The starting design is a helical minibinder of 77 residues, set against a bacterial thioesterase domain-containing protein. All structures and binding effects described here are computed, and none is measured.

Target sequence: MTAGPEPNERVAEVRERVDASTFHRAFGMRLEHVAEGEVDLRLEAGPEHLNLMGTVHGGVLATLADSATGLAYRTVLEPGTTFTTIQLSLTYLTAGRAGRIVARGRVVKQGRRTGYAEADVVDGKGKLLARATALLAVTPEPQ

Starting binder: SDDAEGIPPEHREEFRAVADDLAEALRKLPGVTPETVDRVIEALRLVAVYYLSQGHPASELPVVAEDLVEIAAIELQ

The predicted pose of the binder on its target:
């Protein structure tokens, strides 16, 4: 007997996936918070994350936001379905500096065929560096 | 214009009908602008291109559109 994951099982699954992810490890992203519809990812931005101007590269902020919104959505994903990010849109508000950066991913809407999530990317003092939205296509799992 | 870019030819008439219905529904939402309508219609196209490329039937596109109206309503609050 195998039922699809319960909501708490999806949260545990996300934790396991991040812990096992060579991408998250290589990029330096750590899971800081996970709950139904919520994922916070933390990065300790060092010299390898900076652009030529000495601030945190915009692509680093985008990677954090993309992962936070996608992982947040995975915590509420219905059994037998999967999703793909169709569009990630960012507004860069403040230059990031080396140190702690957190992307706070939140599910806004879980539709029947479409999902929508947002992320705020903040520094160690809680200052908003960027905002993101993610449009997701929800499809049956291949079988 | 290429308002159905990426949509398989056999599905373009149905896609455009869904897009027209979506635009009409969006215009009934308080505070919606023509820019918002354009962005949400483009979202429909992007999701539709992906959905159809995976072999899902065009008959699901109205459901995508319904989701997008709900998302837009939340964002306008």
């Amino acid at each position: 007997m195998t039922a699809g994951p319960e909501p708490n099982e999806r949260v545990a699954e996300v934790r396991e996936r991040v812990d096992a992810s060579t991408f998250h490890r290589a990029f330096g992203m750590r899971l800081e918070h996970v709950a139904e519809g919520e994922v916070d990812l933390r990065l300790e931005a060092g010299p390898e994350h900076l652009n030529l101007m000495g601030t945190v590269h915009g692509g680093v902020l985008a990677t954090l936001a993309d992962s936070a919104t996608g992982l947040a959505y995975r915590t509420v994903l219905e059994p037998g379905t999967t999703f793909t990010t169709i569009q990630l849109s960012l507004t860069y508000l403040t230059a990031g500096r080396a140190g702690r950066i957190v992307a706070r991913g939140r599910v806004v809407k879980q539709g029947r065929r479409t999902g929508y999530a947002e992320a705020d990317v903040v520094d160690g003092k809680g200052k908003l560096l960027a905002r993101a939205t993610a449009l997701l296509a929800v499809t049956p799992e291949p079988q | 214009s290429d308002d159905a870019e990426g949509i398989p030819p056999e599905h373009r008439e149905e896609f455009r009908a869904v897009a027209d219905d979506l635009a009409e529904a969006l215009r009934k939402l308080p505070g919606v602008t023509p820019e918002t309508v354009d962005r949400v219609i483009e979202a429909l196209r992007l999701v539709a291109v992906y959905y159809l490329s995976q072999g899902h039937p065009a008959s699901e596109l109205p459901v995508v559109a319904e989701d997008l109206v709900e998302i837009a309503a939340i964002e306008l609050q």

Binder helices 2 and 3 lie across the target's strands. On helix 2, V47 and Y50 cover a patch formed by target T84, I86, L135 and A137, while Y51 reaches target R113 and T139. Helix 3 presents acidic side chains to target K109 and to the loop containing G111, R112 and R113. Throughout, residues numbered up to 77 are the binder's, and higher numbers are the target's.

## Mutant 1

In Y51D/V64S/D67A, the outgoing Y51 and V64 both touch target R113, and D67 hydrogen-bonds to the backbone of R112, R113 and T114. The mutant is predicted to be severely damaging relative to the start. It cannot be placed reliably on the target. Losing the backbone bonds may contribute, though the changes cannot be separated.

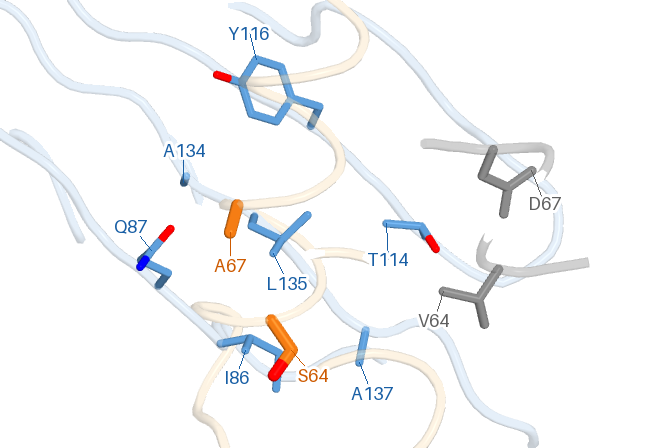
D67A and V64S overlaid on the earlier pose near target T114, Y116 and L135, with old side chains gray, new ones orange and target residues blue. These views use one predicted model apiece and draw its polar contacts as dashes; the text counts only contacts that most of the models share.

## Mutant 2

E60R/I71L/I74L replaces a glutamate paired with target R113 and isoleucines resting on K109, of which I71 also meets Y116. The calculation strongly disfavors it. R60 puts positive charge beside R113, and L74 leaves K109 to graze V108, while L71 keeps its partners. Repulsion and looser packing are plausible causes.

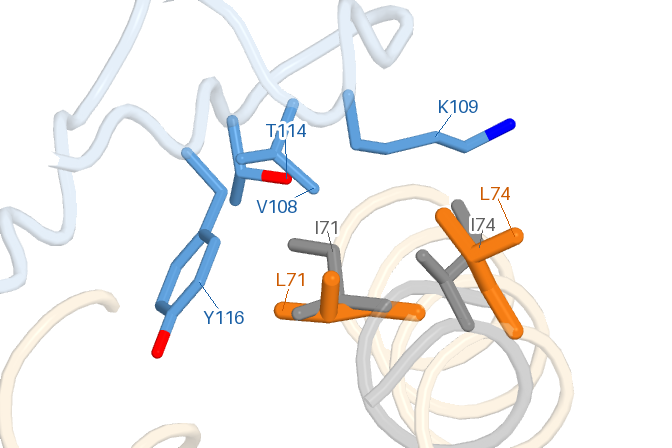
I71L and I74L beside target V108, K109 and Y116.

## Mutant 3

V47E/H56S/E75K changes the valine on target I86 and L135, the loop histidine on T139 and P140, and the glutamate on Y116. It is predicted to be tolerated, without gain, so the start remains the running best. E47 keeps the packing and hydrogen-bonds to T114, K75 pairs with E118, and S56 loses steady contact. Gains may offset losses.

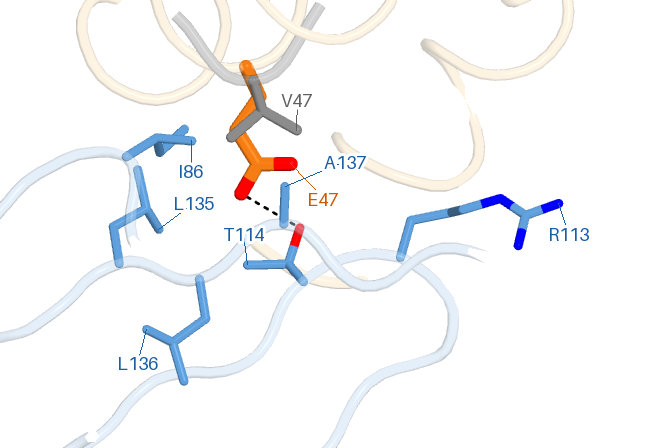
V47E among target I86, T114 and L135.

## Mutant 4

Y51H/V64T/E70Y alters the tyrosine and valine against target R113, along with the glutamate that forms a salt bridge with K109. Binding is predicted to weaken greatly. No dependable bound arrangement emerges, so contacts cannot explain the result.

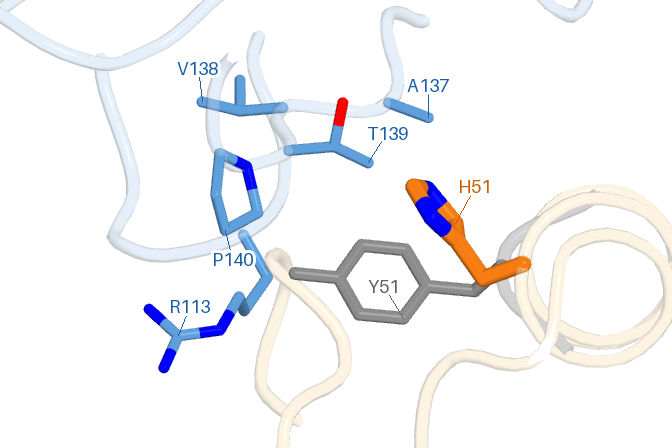
Y51H overlaid on the earlier pose, near target R113, A137 and T139.

## Mutant 5

Before A43R/V63E/D67E, A43 only brushes target L135, V63 lies against R112 and R113, and D67 holds the backbone from R112 to T114. The combination is predicted to be advantageous and becomes the running best.

R43 rests on L135 and hydrogen-bonds to Y116, and E63 forms salt bridges with R112 and R113. E67 keeps the backbone bonds, while binder L68 now meets L135. The longer side chains may let the helices settle better, but no single change can be credited.

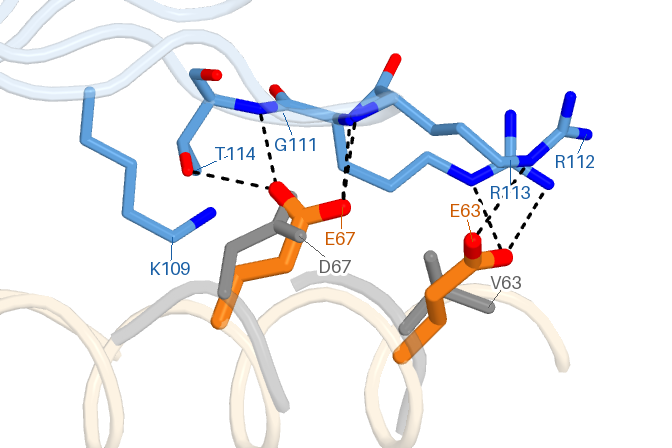
D67E and V63E at target G111, R112, R113 and T114.

## Mutant 6

R43L/Y51F/E63V removes the groups that bond to target Y116, to the backbone of R113 and V138, and to the loop arginines, respectively. It is disfavored against the new running best. L43 touches Q87 and L135, and F51 and V63 retain their packing. The missing polar interactions are a possible cost.

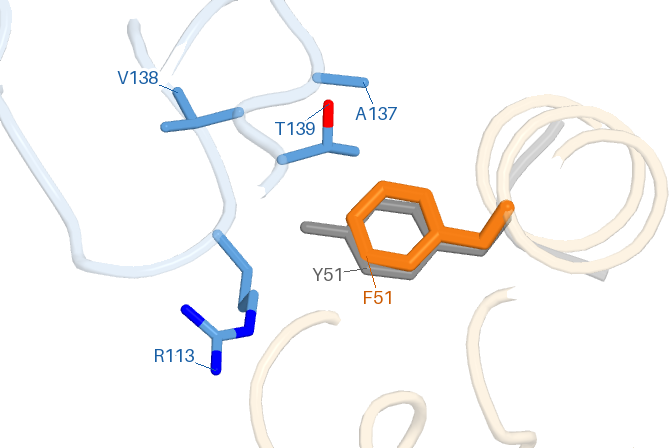
Y51F beside target R113, A137, V138 and T139.

## Mutant 7

R43H/Y51D/E67D changes the arginine bonded to target Y116, the tyrosine on R113, A137 and T139, and the glutamate holding the loop backbone. The predicted damage is large. H43 touches Y116 without a hydrogen bond, D51 pairs with R113, and D67 keeps the backbone bonds. The new salt bridge apparently cannot make up for lost packing, including that of binder V47 on I86.

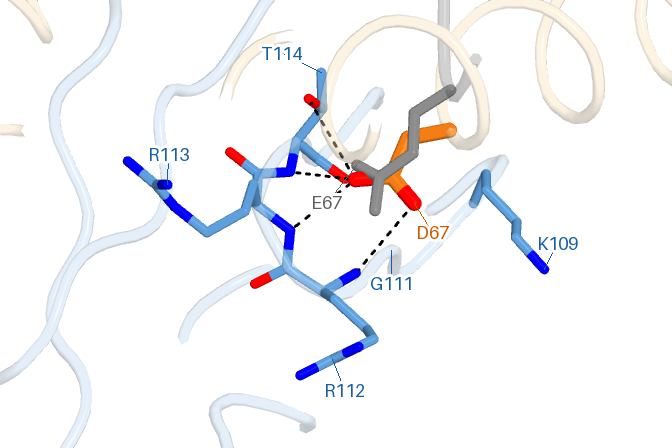
E67D at target G111, R112, R113 and T114.

## Mutant 8

R43Q/E67D/E70D shortens side chains that engage target Y116, the loop backbone and K109, respectively. This is predicted to weaken binding. Q43 loses the Y116 bond, D67 holds the backbone but loses its bond to the T114 side chain, and D70 stays paired with K109. Binder V47 again leaves I86, suggesting that shorter reach shifts how the binder sits.

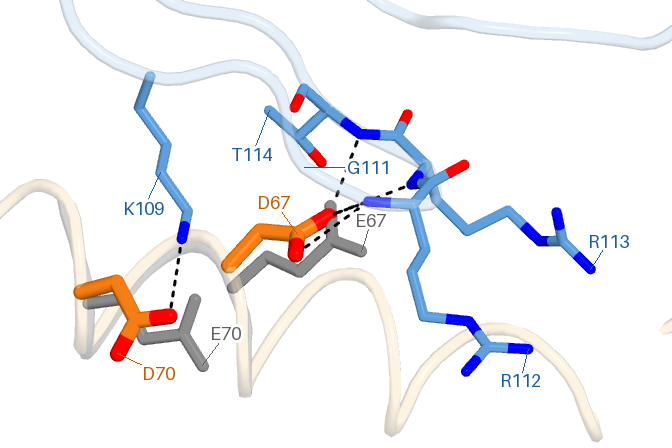
E67D and E70D near target K109, R112, R113 and T114.

## Mutant 9

In Y51D/E63D/E67W, the original tyrosine spans target R113, A137 and T139, while the glutamates engage the loop's arginines and backbone. The mutant is heavily disfavored by the calculation. W67 spreads over K109, Y116 and their neighbors but makes no backbone bonds, and D51 and D63 hardly reach the arginines. Broad contact seems a poor substitute for the specific bonds and packing lost.

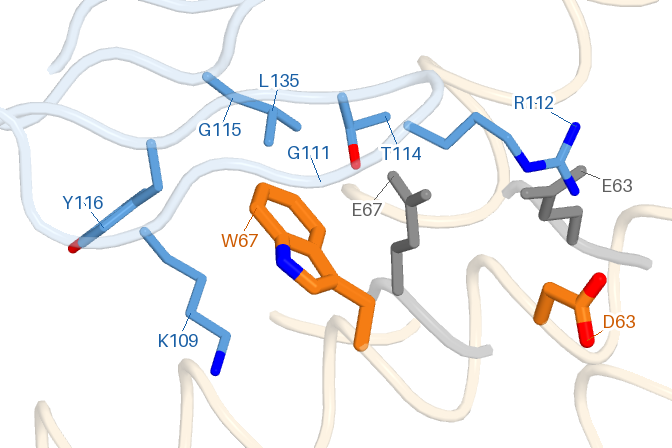
E67W and E63D with target K109, R112, T114 and Y116.

## Mutant 10

V47D/E60F/E70S replaces the valine on target I86 and L135 and the glutamates at R113 and K109. A steep loss of binding is predicted, and the binder's placement becomes uncertain. Aspartate may strand its charge on the nonpolar patch, where the longer glutamate of mutant 3 reaches T114. Removing acids from helix 3 could also matter.

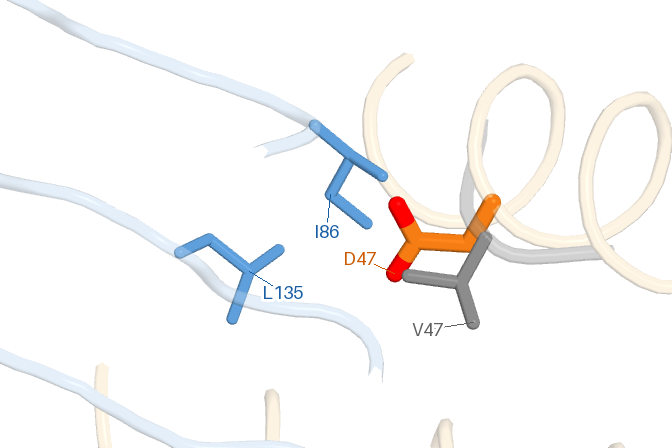
V47D against target I86 and L135.

## Mutant 11

E60K/E67S/L68F acts on helix 3, where E60 touches target R113, E67 bonds to the loop backbone and L68 meets L135. It is predicted to be highly damaging. K60 brings like charge close to R113, S67 touches only K109, and F68 lies on T114 and L135. Repulsion and release of the loop are the likely problems.

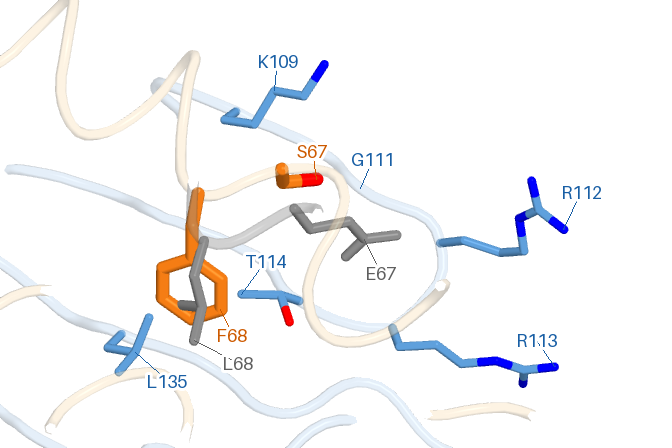
E67S and L68F near target K109, T114 and L135.

## Mutant 12

E60D/E63K/E75D changes glutamates that contact target R113, both loop arginines, and Y116, respectively. The calculation finds little difference, and mutant 5 stays the running best. K63 loses the salt bridges, but D60 forms one with R113, and D75 keeps the Y116 hydrogen bond. Either D60 compensates or the acid at 63 contributes little.

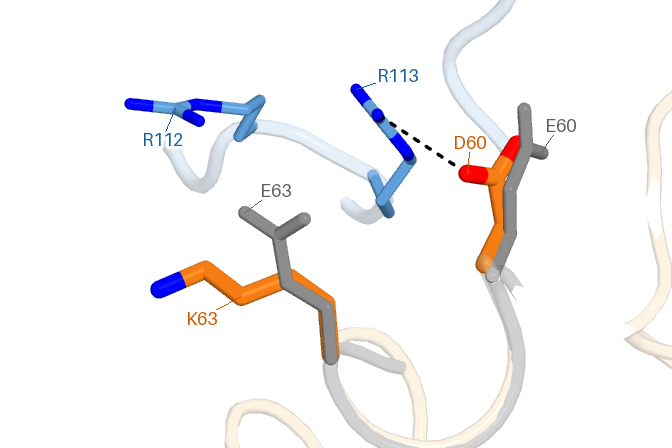
E63K and E60D facing target R112 and R113.

## Mutant 13

P8A/E63V changes a loop proline with no stable target contact and the glutamate paired with R112 and R113. The pair is predicted to be tolerated and is not carried forward. A8 stays out of steady contact, and V63 lies against both arginines. The salt bridges at 63 thus look dispensable, which points to A43R, D67E or both for the gain in mutant 5.

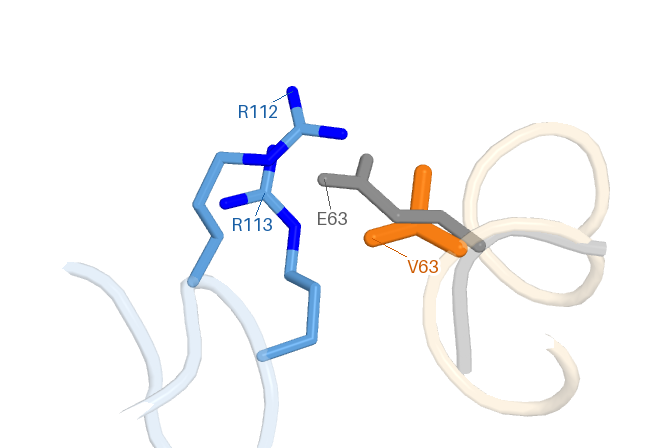
E63V beside target R112 and R113.

## Mutant 14

R43Q/E63P/E70L replaces the arginine bonded to target Y116 and the glutamates paired with the loop arginines and K109. The calculation disfavors it. Q43 bonds to Q87 instead, while P63 and L70 touch R113 and K109 without salt bridges. Proline may strain helix 3, adding to any cost of the altered polar contacts.

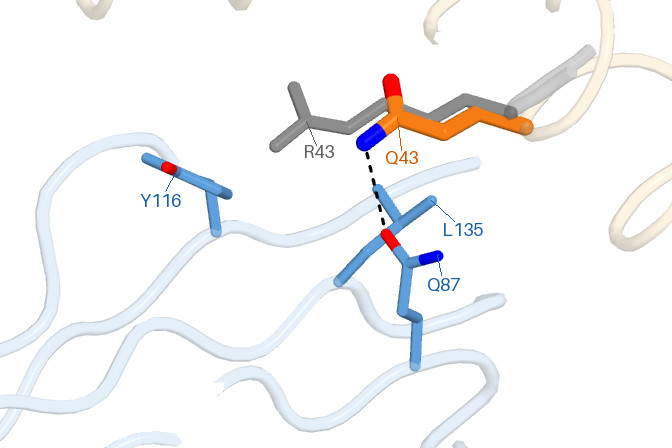
R43Q among target Q87, Y116 and L135.

## Mutant 15

Ahead of Y50H/E63R/I71L, Y50 covers target T84, I86 and A137, E63 pairs with the loop arginines, and I71 touches Y116. Weaker binding is predicted. H50 keeps the same neighbors, L71 adds K109, and R63 sits near the like charge of R112. Since lysine at 63 is tolerated in mutant 12, repulsion is an incomplete explanation, and poorer fit at 50 or 71 may contribute.

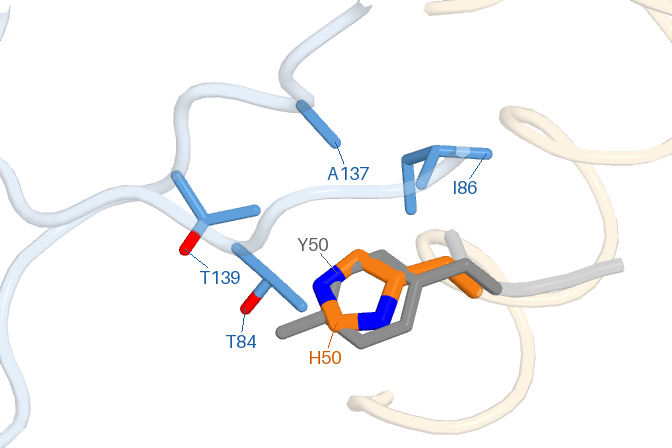
Y50H over target T84, I86 and A137.

## Mutant 16

Y51W/E63V exchanges the tyrosine bonded to the backbone of target R113 and V138, and the glutamate paired with R112 and R113. It is predicted to strengthen binding and becomes the running best.

W51 gives up the hydrogen bonds and lies against R113, T139 and P140, while V63 touches R113. Binder R43 gains a bond to Q87. Because E63V is about neutral in mutant 13, tryptophan is the likely source of the gain, perhaps through its broader nonpolar surface.

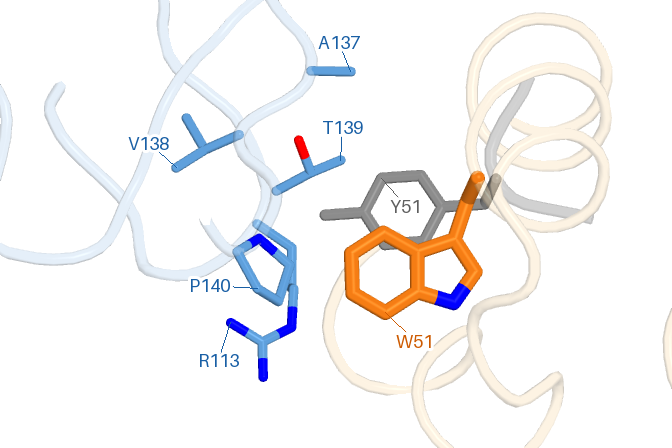
Y51W beside target R113, T139 and P140.

## Mutant 17

W51V/H56V/I74Y replaces the rings that contact target T139 and P140, with W51 also on R113, and the isoleucine on V108 and K109. The calculation favors it over mutant 16, and all three changes enter the running best.

Y74 lies across V108, Y116 and E118 and hydrogen-bonds to E118. V51 keeps T139, now joined by binder Q54, and V56 takes up R113. The tyrosine plausibly extends the interface while the valines share the tryptophan's role, though their effects are not isolated.

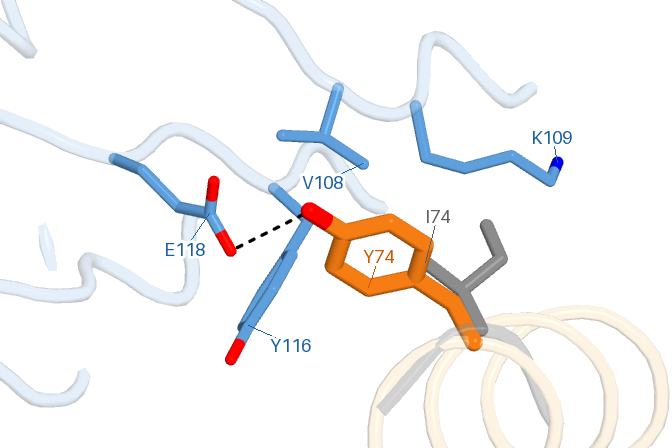
I74Y with target V108, K109, Y116 and E118.

## Mutant 18

In L68I/Y74F/E75F, the leucine touches target L135, the tyrosine hydrogen-bonds to E118 and the glutamate to Y116. Binding is predicted to weaken sharply. I68 stays on L135, F74 retains only V108, and F75 rests on Y116 without a hydrogen bond. This end of the interface appears to need polar groups as well as rings.

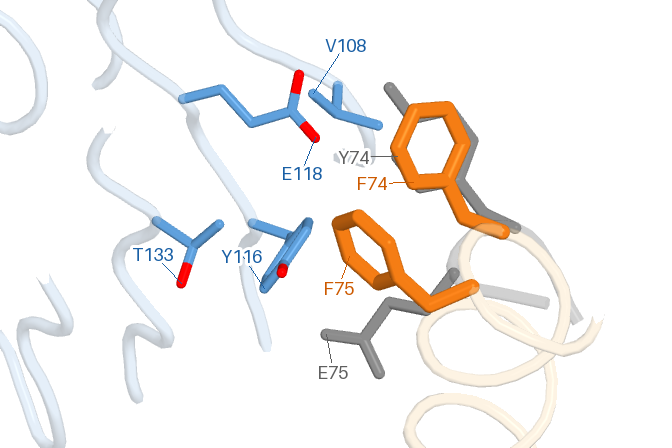
Y74F and E75F near target V108, Y116 and E118.

## Mutant 19

L46F/E60D/E70K changes a leucine on target I86, a glutamate paired with R112 and R113, and another that now only skims K109. The predicted effect is neutral, so the running best is unchanged. D60 preserves the salt bridges, while F46 and K70 make only marginal contact. Position 70 is probably too peripheral here for charge reversal to matter much.

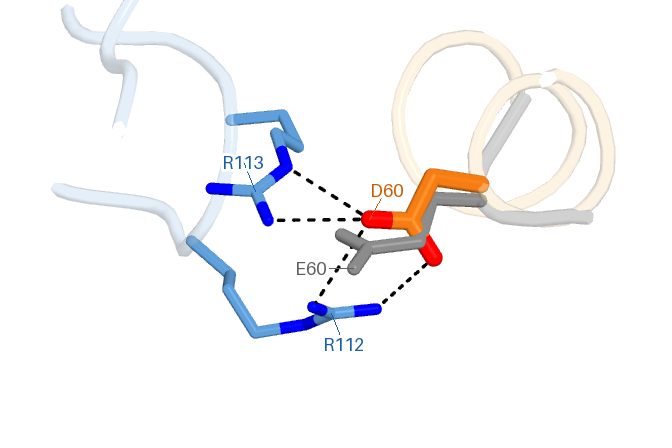
E60D facing target R112 and R113.

## The final design

The overall best is mutant 17, which carries A43R/Y51V/H56V/D67E/I74Y relative to the start. The calculation favors it by a wide margin over the starting design and models its interface with confidence.

Final binder: SDDAEGIPPEHREEFRAVADDLAEALRKLPGVTPETVDRVIERLRLVAVYVLSQGVPASELPVVAEELVEIAAYELQ

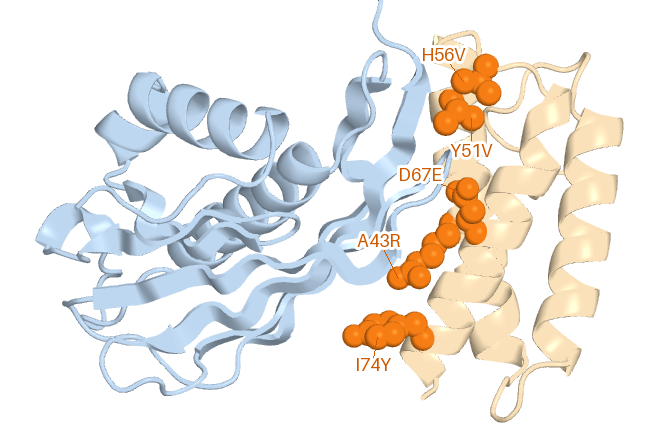
The final complex, with the target pale blue, the binder pale orange and side chains that differ from the start as orange spheres.

## What this target wants

The predictions favor acidic side chains at the target's arginine loop. Binder E67 holds the backbone from R112 to T114, and every mutant that replaces it fares worse, always alongside other changes. Position 60 accepts glutamate or aspartate, whereas 63 needs no charge.

On the strands, the favored designs cover target I86, L135 and A137 with nonpolar surface from V47, Y50 and L68, and keep R43 against L135 with a polar partner in reach. Position 51 suits a side chain that packs against T139, either a large ring or valine accompanied by V56. Near the end of helix 3, I71 supplies packing, while Y74 and E75 hydrogen-bond to target E118 and Y116.

The disfavored combinations suggest avoiding positive charge at 60, aspartate at 47 or 51, proline within helix 3, loss of the carboxylate at 67, and removal of the hydrogen-bonding groups at 74 and 75 together.